# Reading an antibody interface, one round at a time

The target is a predicted transcriptional regulator from Eggerthellaceae, or possibly one domain of it: MENTSLKSQVGSNIARLRTAAGIPQGSFALMVGVSRQYLIDIESGRANPTVDVLERIAGGLDIPIRALFEDF

The starting binder is an antibody Fv: VH: EVQLLESGGGLVQPGGSLRLSCAASGFTFSDYAMSWVRQAPGKGLEWVSAISDSGDSTYYADSVKGRFTISRDNSKNTLYLQMNSLRAEDTAVYYCVKNRFKFARISPAGMGSWGRGTTVTVSS VL: QSVLTQPPSVSEAPGQRVTIACSGSSSNIGAGFVSWYQQLPGKAPTLLIYYNFLRLSGVSDRFSGSKSGTSASLAISGLQSEDEADYYCAAWDSSLSGFVFGGGTKVTVL

In silico complex, binder last:
Amino acid sequence: MENTSLKSQVGSNIARLRTAAGIPQGSFALMVGVSRQYLIDIESGRANPTVDVLERIAGGLDIPIRALFEDF
Amino acid sequence: EVQLLESGGGLVQPGGSLRLSCAASGFTFSDYAMSWVRQAPGKGLEWVSAISDSGDSTYYADSVKGRFTISRDNSKNTLYLQMNSLRAEDTAVYYCVKNRFKFARISPAGMGSWGRGTTVTVSS
Amino acid sequence: QSVLTQPPSVSEAPGQRVTIACSGSSSNIGAGFVSWYQQLPGKAPTLLIYYNFLRLSGVSDRFSGSKSGTSASLAISGLQSEDEADYYCAAWDSSLSGFVFGGGTKVTVL
């Protein structure tokens, strides 16, 4: 069994939490000030977002930033 | 402060119709999906229906499909529930519920603010 | 009949801890997220917990949620008289394409 990278874990959490909130990916990207492609890359674990970007994402989901790192 | 005020409840005979309204204030109504949830006397909560922020998508519990129609008028900040072919089992308090998240069509993650409810009694 | 199963009631002395089980299936709790609602006597429900374990702002840290598999649990520590209420779990059910609730649990402070 291979370990999941932190970027993949955080990206998966963002995708799952956003989808459960019912927010379309394009609308969410606009809300948090990133391009749709960058959000796709974040959610798939391909991008390495800054703390500042993660703060905006957490704000868009109305959760504390630490929740992005939790096991859901 | 989010406020949701339901109205239009009352006593109606089986087979009759009622239209519930929910006046919304304290938030940008058009940004949020809305739901109706009901509670029969002495019973638990039952989700009834939901509508997306724009009104383009609607959802219904199987128990009300074909009889109830959810709608909204974003220019009047009002949510509606048209209830036709009412049955005794539709007797309940009906709550207007604001979705927790902006720009969501419907949120599986949970519901947000609830109104005080309006009572519908279906009895002969 | 509620889709999610909760015990009808639980009770404990003040200061103690109670837990409320919520049992579902792979089409609801197992695939998604659980939320919890408190309904004080004569009042409308209010949201306590979302995303399984996150507390809404202003909710006491005496309330905690958890999920494992197709089951969830709400715990109330330091039980107080104002905690007497009905508590409901809820989740989206993909098979029904709708939100489902547990039957509710009445918490009594002895």

The site combines helical surfaces around target Leu17, Ala20, Met31 and Leu61 with loops carrying Gly22, Asp62 and Phe72. Binder residues are prefixed H: (heavy chain) or L: (light chain) and numbered sequentially along each chain; unprefixed residues are the target's.

Every structure and effect here comes from a computed model of the interface, not from measurement. Each round modifies the running best and is compared with it.

## Round 1

H:Arg100, in CDR-H3, lies against Asp62 and forms a salt bridge with it. Is threonine in place of H:Arg100 expected to keep, gain or lose binding?

Prediction: Likely to lose a great deal. The variant has no reliable pose. Threonine is short and neutral, so it probably cannot replace the charge pairing.

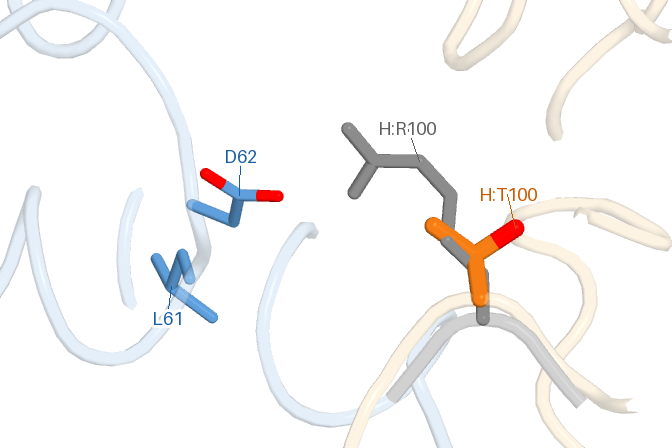
Threonine in place of H:Arg100, overlaid on the earlier pose near Leu61 and Asp62, with the old side chain gray, the new orange and the target's residues blue. These views use one predicted model apiece and draw its polar contacts as dashes; a bond that most other predictions lack is treated as absent in the text.

## Round 2

Does asparagine in place of H:Arg100, the partner of Asp62, make a stronger predicted binder?

Prediction: No, a much weaker one. Asparagine hardly reaches Asp62, while H:Phe101 loses Ile23 and L:Tyr50 loses Ile63. Polarity without length or charge seems insufficient.

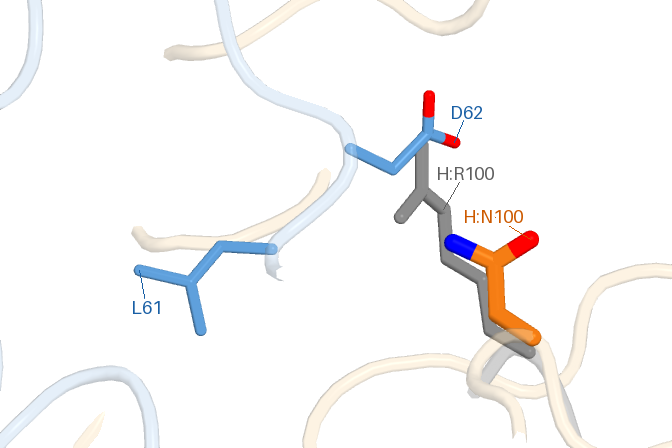
Asparagine in place of H:Arg100, with Leu61 and Asp62.

## Round 3

In CDR-H3, H:Phe101 contacts Ala21, Ile23 and Leu61, and H:Arg105 makes a backbone hydrogen bond with Gly22. In CDR-L1, L:Phe33 covers Arg16, Leu17, Ala20 and Phe72. Is the interaction likely to be reinforced by methionine in place of both H:Phe101 and H:Arg105, plus tryptophan in place of L:Phe33?

Prediction: No, likely severely undermined. No dependable pose emerges. Changing two well-packed rings may spoil the fit, but no single substitution can be blamed.

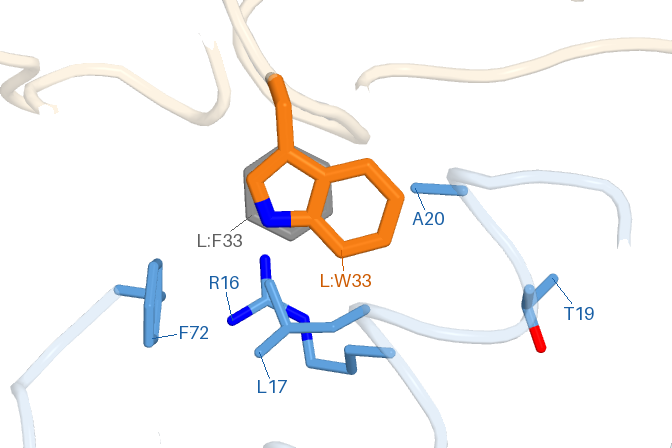
Tryptophan in place of L:Phe33, overlaid on the earlier pose near Arg16, Leu17, Ala20 and Phe72.

## Round 4

With tyrosine in place of H:Arg100, which salt-bridges Asp62, would predicted binding suffer?

Prediction: Yes, it would suffer. Tyrosine meets Asp62 and hydrogen-bonds to it, and L:Leu54 gains Pro64, but H:Phe101 loses Ile23 and L:Tyr50 loses Ile63. Its reach may explain a smaller loss than with threonine or asparagine, though it still lacks the charge.

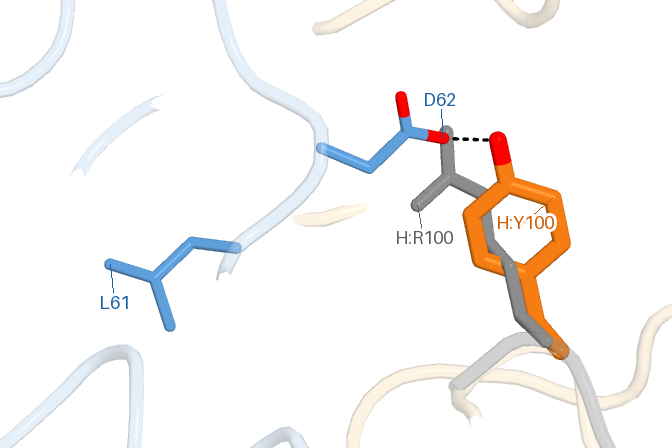
Tyrosine in place of H:Arg100, with Leu61 and Asp62.

## Round 5

H:Ile106, in CDR-H3, only grazes Ala21 and Gly22. What does leucine in place of H:Ile106 do to modelled binding?

Prediction: It leaves binding about unchanged. Leucine is equally peripheral, and H:Ser107 stops packing against Ala21. So marginal a position probably cares little which isomer it holds. Isoleucine stays.

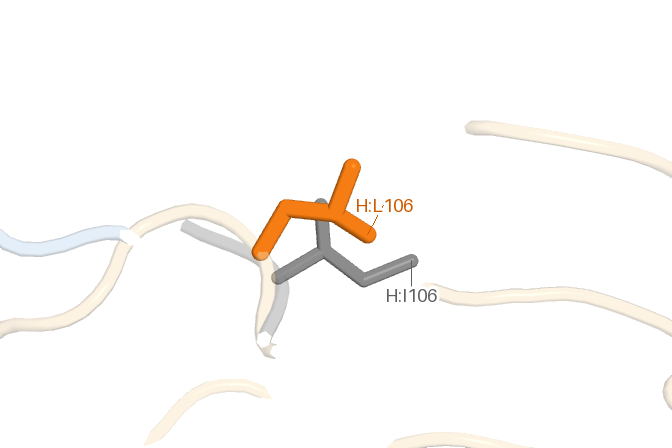
Leucine in place of H:Ile106, with no target residue close enough to draw.

## Round 6

In CDR-H3, H:Phe103 touches Met31 and H:Pro108 rests on Ala20. The framework residue L:Tyr50 contacts Ile63 and hydrogen-bonds to the Asp62 backbone. With tyrosine in place of H:Phe103, valine in place of H:Pro108 and arginine in place of L:Tyr50, is the binder expected to keep, gain or lose binding?

Prediction: Likely to lose heavily. The complex cannot be placed with confidence. A charge beside hydrophobic Ile63 is a plausible culprit, but the three effects are inseparable.

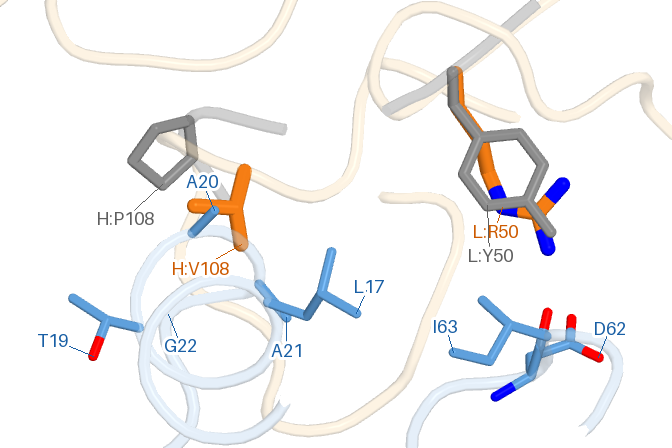
Arginine in place of L:Tyr50 and valine in place of H:Pro108, overlaid on the earlier pose near Ala20, Asp62 and Ile63.

## Round 7

H:Phe103 touches Met31, H:Arg105 bonds to Gly22 through the backbone, and H:Pro108 rests on Ala20. Do tryptophan in place of H:Phe103, asparagine in place of H:Arg105 and serine in place of H:Pro108 make a stronger predicted binder?

Prediction: Yes, stronger, and this becomes the running best. Tryptophan spans Ser27, Leu30 and Met31, asparagine keeps the Gly22 bond, and serine hydrogen-bonds to the Ala20 backbone, although L:Tyr50 loses Ile63. The broader ring may cover the helix better, but the gain belongs to the trio.

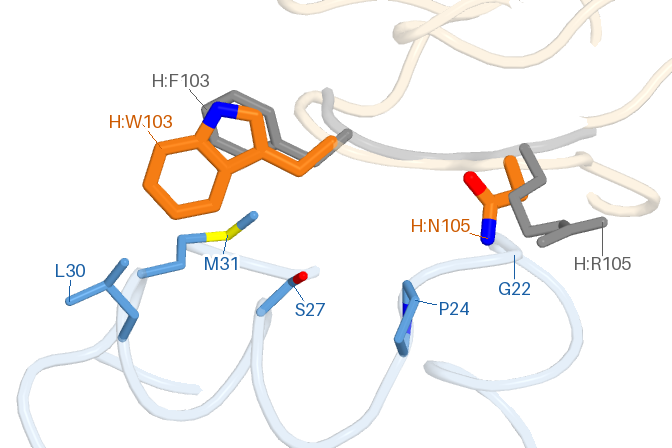
Tryptophan in place of H:Phe103 and asparagine in place of H:Arg105, with Gly22, Pro24, Ser27, Leu30 and Met31.

## Round 8

H:Asn105 holds Gly22 through a backbone hydrogen bond. Is the interaction likely to be reinforced by alanine in place of H:Asn105?

Prediction: No, likely undermined. Alanine keeps that bond and nestles against Gly22, and L:Tyr51 gains Ala20. However, H:Ser108 loses its bonds to Ala20, and L:Arg55 nears the like-charged Arg66. The side chain may influence how the loop sits.

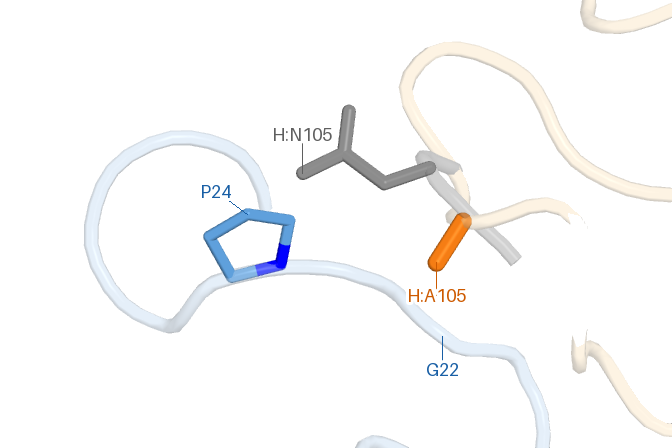
Alanine in place of H:Asn105, with Gly22 and Pro24.

## Round 9

H:Asp53, in CDR-H2, makes no lasting contact with the target. With leucine in place of H:Asp53, would predicted binding suffer?

Prediction: No, it would actually improve, and leucine joins the running best. It makes no lasting contact either, yet H:Arg100 gains a hydrogen bond to the Asp62 backbone, H:Ala104 reaches Ile23, and L:Tyr50 regains Ile63. The effect appears indirect, by a route the contacts do not reveal.

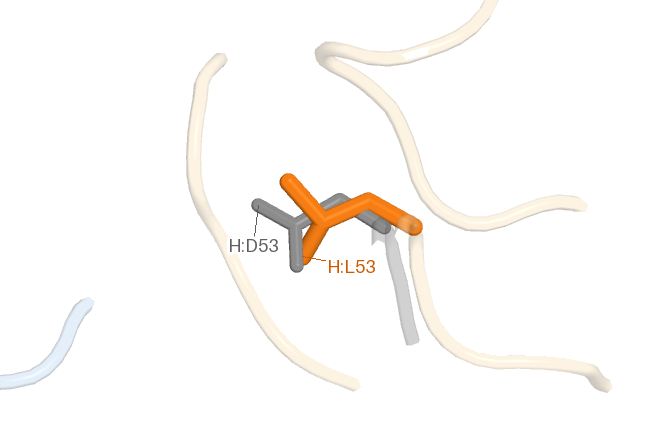
Leucine in place of H:Asp53, with no target residue close enough to draw.

## Round 10

H:Trp103 spans Ser27, Leu30 and Met31, H:Ser108 hydrogen-bonds to Ala20, and L:Asn52 in CDR-L2 brushes Phe72. What do leucine in place of H:Trp103 and valine in place of both H:Ser108 and L:Asn52 do to modelled binding?

Prediction: They impair it greatly. Leucine retains only Met31. H:Val108 sits against Ala20 and keeps the backbone-to-backbone bond, while L:Val52 has no stable contact. Reduced coverage of the helix may contribute, though no substitution is isolated.

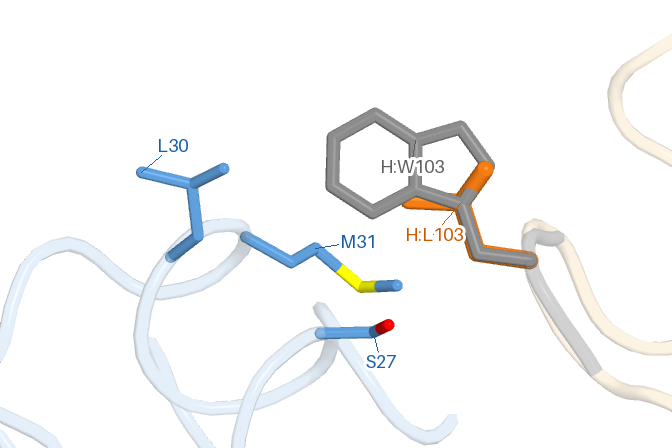
Leucine in place of H:Trp103, with Ser27, Leu30 and Met31.

## Round 11

L:Tyr50 lies against Ile63 and hydrogen-bonds to the Asp62 backbone. Is valine in place of L:Tyr50 expected to keep, gain or lose binding?

Prediction: Likely to lose a great deal, with no trustworthy pose. Valine has neither the ring's reach nor its hydroxyl, so it probably fills neither role.

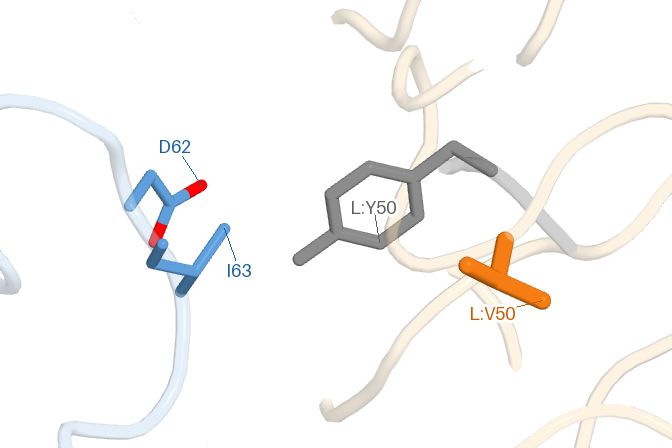
Valine in place of L:Tyr50, with Asp62 and Ile63.

## Round 12

H:Ala104, in CDR-H3, sits against Gly22 and Ile23. Does glycine in place of H:Ala104 make a stronger predicted binder?

Prediction: Yes, stronger, and glycine enters the running best. It only skims Ala21, Gly22 and Ile23, and H:Ser107 loses its hydrogen bond to the Ala21 backbone. These losses do not explain a gain; glycine's backbone freedom may let the loop settle with less strain.

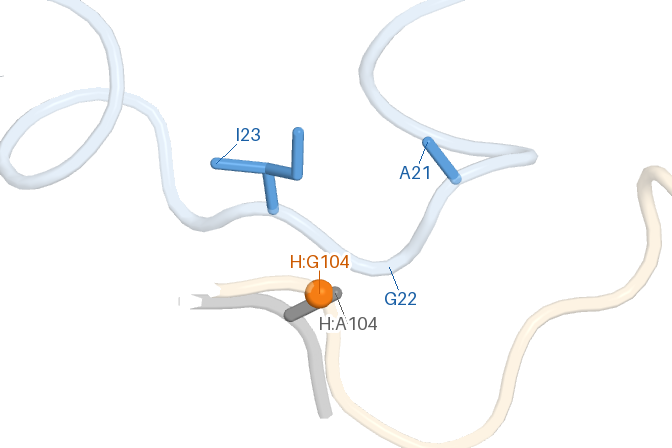
Glycine in place of H:Ala104, with Ala21, Gly22 and Ile23.

## Round 13

L:Phe33 covers Arg16, Leu17, Ala20 and Phe72. Is the interaction likely to be reinforced by tyrosine in place of L:Phe33?

Prediction: No, likely undermined. Tyrosine keeps the other partners but loses Arg16, and L:Tyr51 parts from Phe72. The added hydroxyl may shift the ring on this largely nonpolar patch.

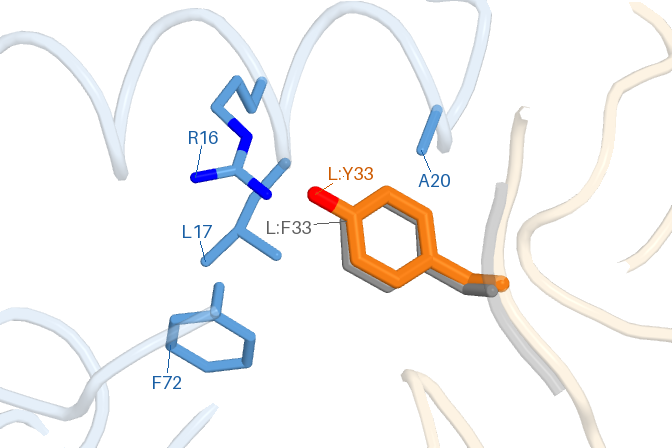
Tyrosine in place of L:Phe33, with Arg16, Leu17, Ala20 and Phe72.

## Round 14

H:Ser108 hydrogen-bonds to the Ala20 backbone. With proline, the starting residue, in place of H:Ser108, would predicted binding suffer?

Prediction: No, it would hold about steady, and serine stays. Proline trades the hydrogen bonds for packing against Ala20, apparently an even exchange. This suggests that serine was not the main source of the gain in round 7, and that its lost bonds alone do not explain round 8.

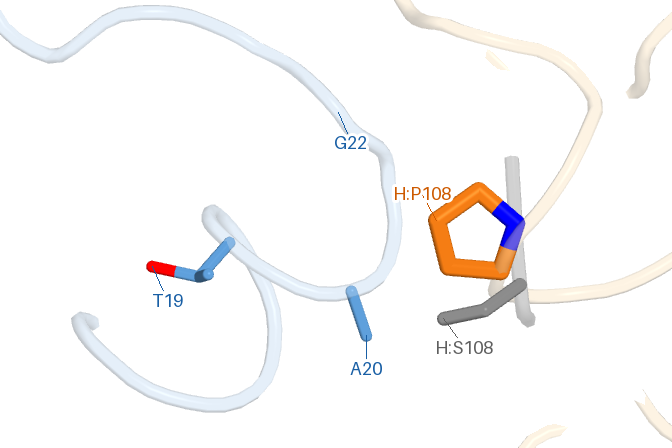
Proline in place of H:Ser108, with Thr19, Ala20 and Gly22.

## Round 15

The ring of L:Phe33 meets Arg16, Leu17, Ala20 and Phe72. What does leucine in place of L:Phe33 do to modelled binding?

Prediction: It impairs binding sharply. Only the Ala20 contact survives. Taken with the milder loss for tyrosine, this suggests that the patch needs a broad, flat ring as well as hydrophobicity.

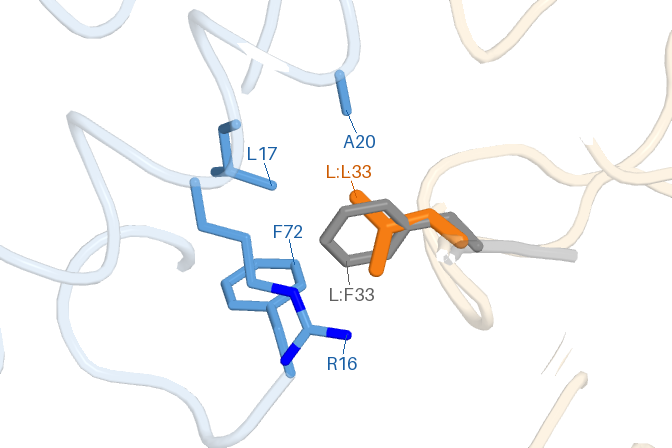
Leucine in place of L:Phe33, with Arg16, Leu17, Ala20 and Phe72.

## Round 16

L:Leu54, in CDR-L2, fits against Ile63, Ala67 and Phe72. Is tyrosine in place of L:Leu54 expected to keep, gain or lose binding?

Prediction: Likely to lose heavily. Tyrosine exchanges Ile63 for Pro64. Although H:Phe101 gains Ile23, H:Arg100 loses its bond to the Asp62 backbone, L:Tyr50 loses Ile63, and L:Tyr51 loses Phe72. The ring seems too bulky, displacing its neighbours.

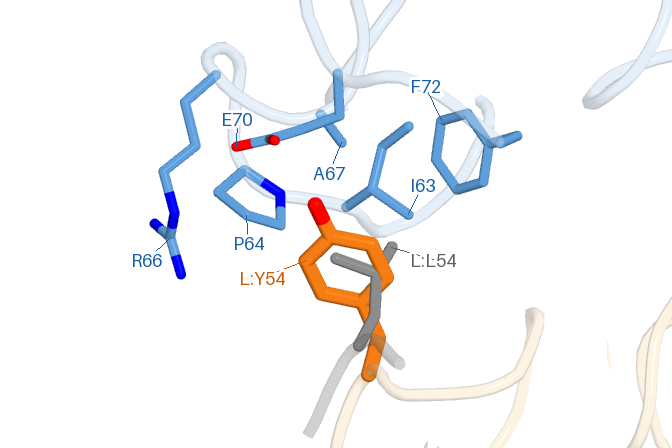
Tyrosine in place of L:Leu54, with Ile63, Pro64, Ala67 and Phe72.

## Round 17

L:Tyr51, in CDR-L2, contacts Leu17, Ile63 and Phe72 and hydrogen-bonds to the Leu17 backbone. Does aspartate in place of L:Tyr51 make a stronger predicted binder?

Prediction: No, a far weaker one, whose pose is uncertain. Aspartate would probably leave this hydrophobic cluster unfilled and put a charge where shedding water is costly.

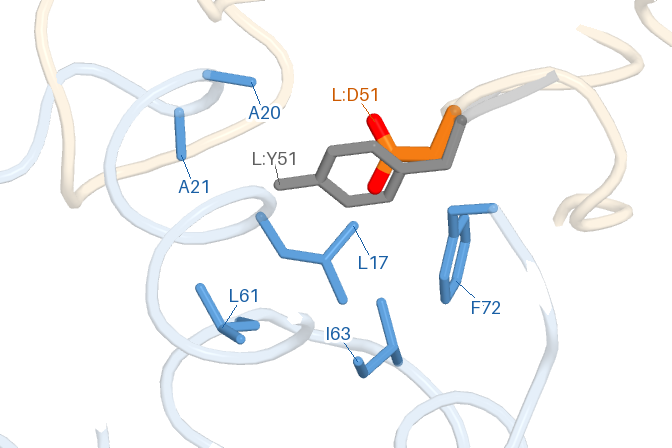
Aspartate in place of L:Tyr51, overlaid on the earlier pose near Leu17, Ile63 and Phe72.

## Round 18

H:Phe101 now contacts Ala21 and Leu61. Is the interaction likely to be reinforced by isoleucine in place of H:Phe101?

Prediction: No, likely badly undermined. Isoleucine keeps Ala21 and picks up Ile23 but loses Leu61. H:Ala109 gains Ala21, while L:Tyr50 loses Ile63. The shorter, branched side chain probably cannot span the gap that the ring fills.

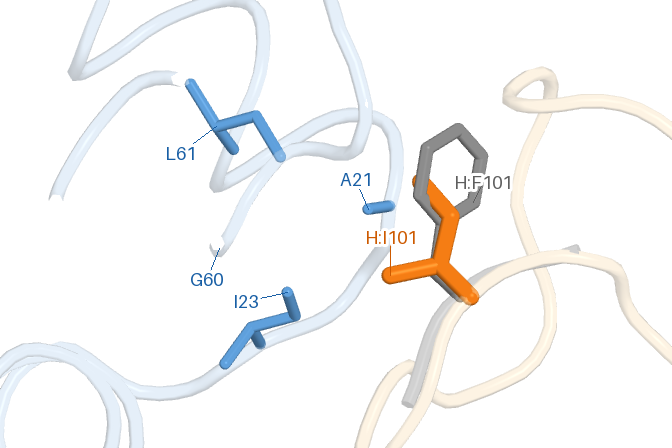
Isoleucine in place of H:Phe101, with Ala21, Ile23, Gly60 and Leu61.

## What the predictions favor

The overall best is the design from round 12: VH: EVQLLESGGGLVQPGGSLRLSCAASGFTFSDYAMSWVRQAPGKGLEWVSAISLSGDSTYYADSVKGRFTISRDNSKNTLYLQMNSLRAEDTAVYYCVKNRFKWGNISSAGMGSWGRGTTVTVSS VL: QSVLTQPPSVSEAPGQRVTIACSGSSSNIGAGFVSWYQQLPGKAPTLLIYYNFLRLSGVSDRFSGSKSGTSASLAISGLQSEDEADYYCAAWDSSLSGFVFGGGTKVTVL

It carries H:Leu53, H:Trp103, H:Gly104, H:Asn105 and H:Ser108. Its interface is confidently modelled, and its predicted binding is far better than that of the start.

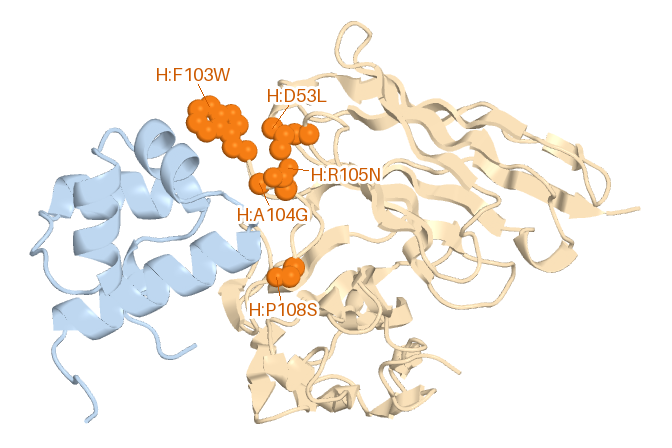
The final complex, with the target pale blue, the binder pale orange and side chains that differ from the start as orange spheres.

Against the hydrophobic surface around Leu17, Ile63 and Phe72, the predictions favor phenylalanine at L:33, tyrosines at L:50 and L:51 that both pack and hydrogen-bond to the target's backbone, and a compact leucine at L:54. They favor arginine's reach and charge at H:100 for Asp62, and phenylalanine at H:101 between Ala21 and Leu61.

Tryptophan at H:103 covers Ser27, Leu30 and Met31, though it was never tested alone. Glycine is preferred to alanine at H:104, asparagine to alanine at H:105, and leucine to aspartate at H:53, probably all indirectly. H:106 tolerates leucine, and H:108 accepts serine or proline.

The changes to avoid are neutral residues at H:100, smaller side chains in place of the interface rings, a hydroxyl at L:33, a charge at L:51 and extra bulk at L:54.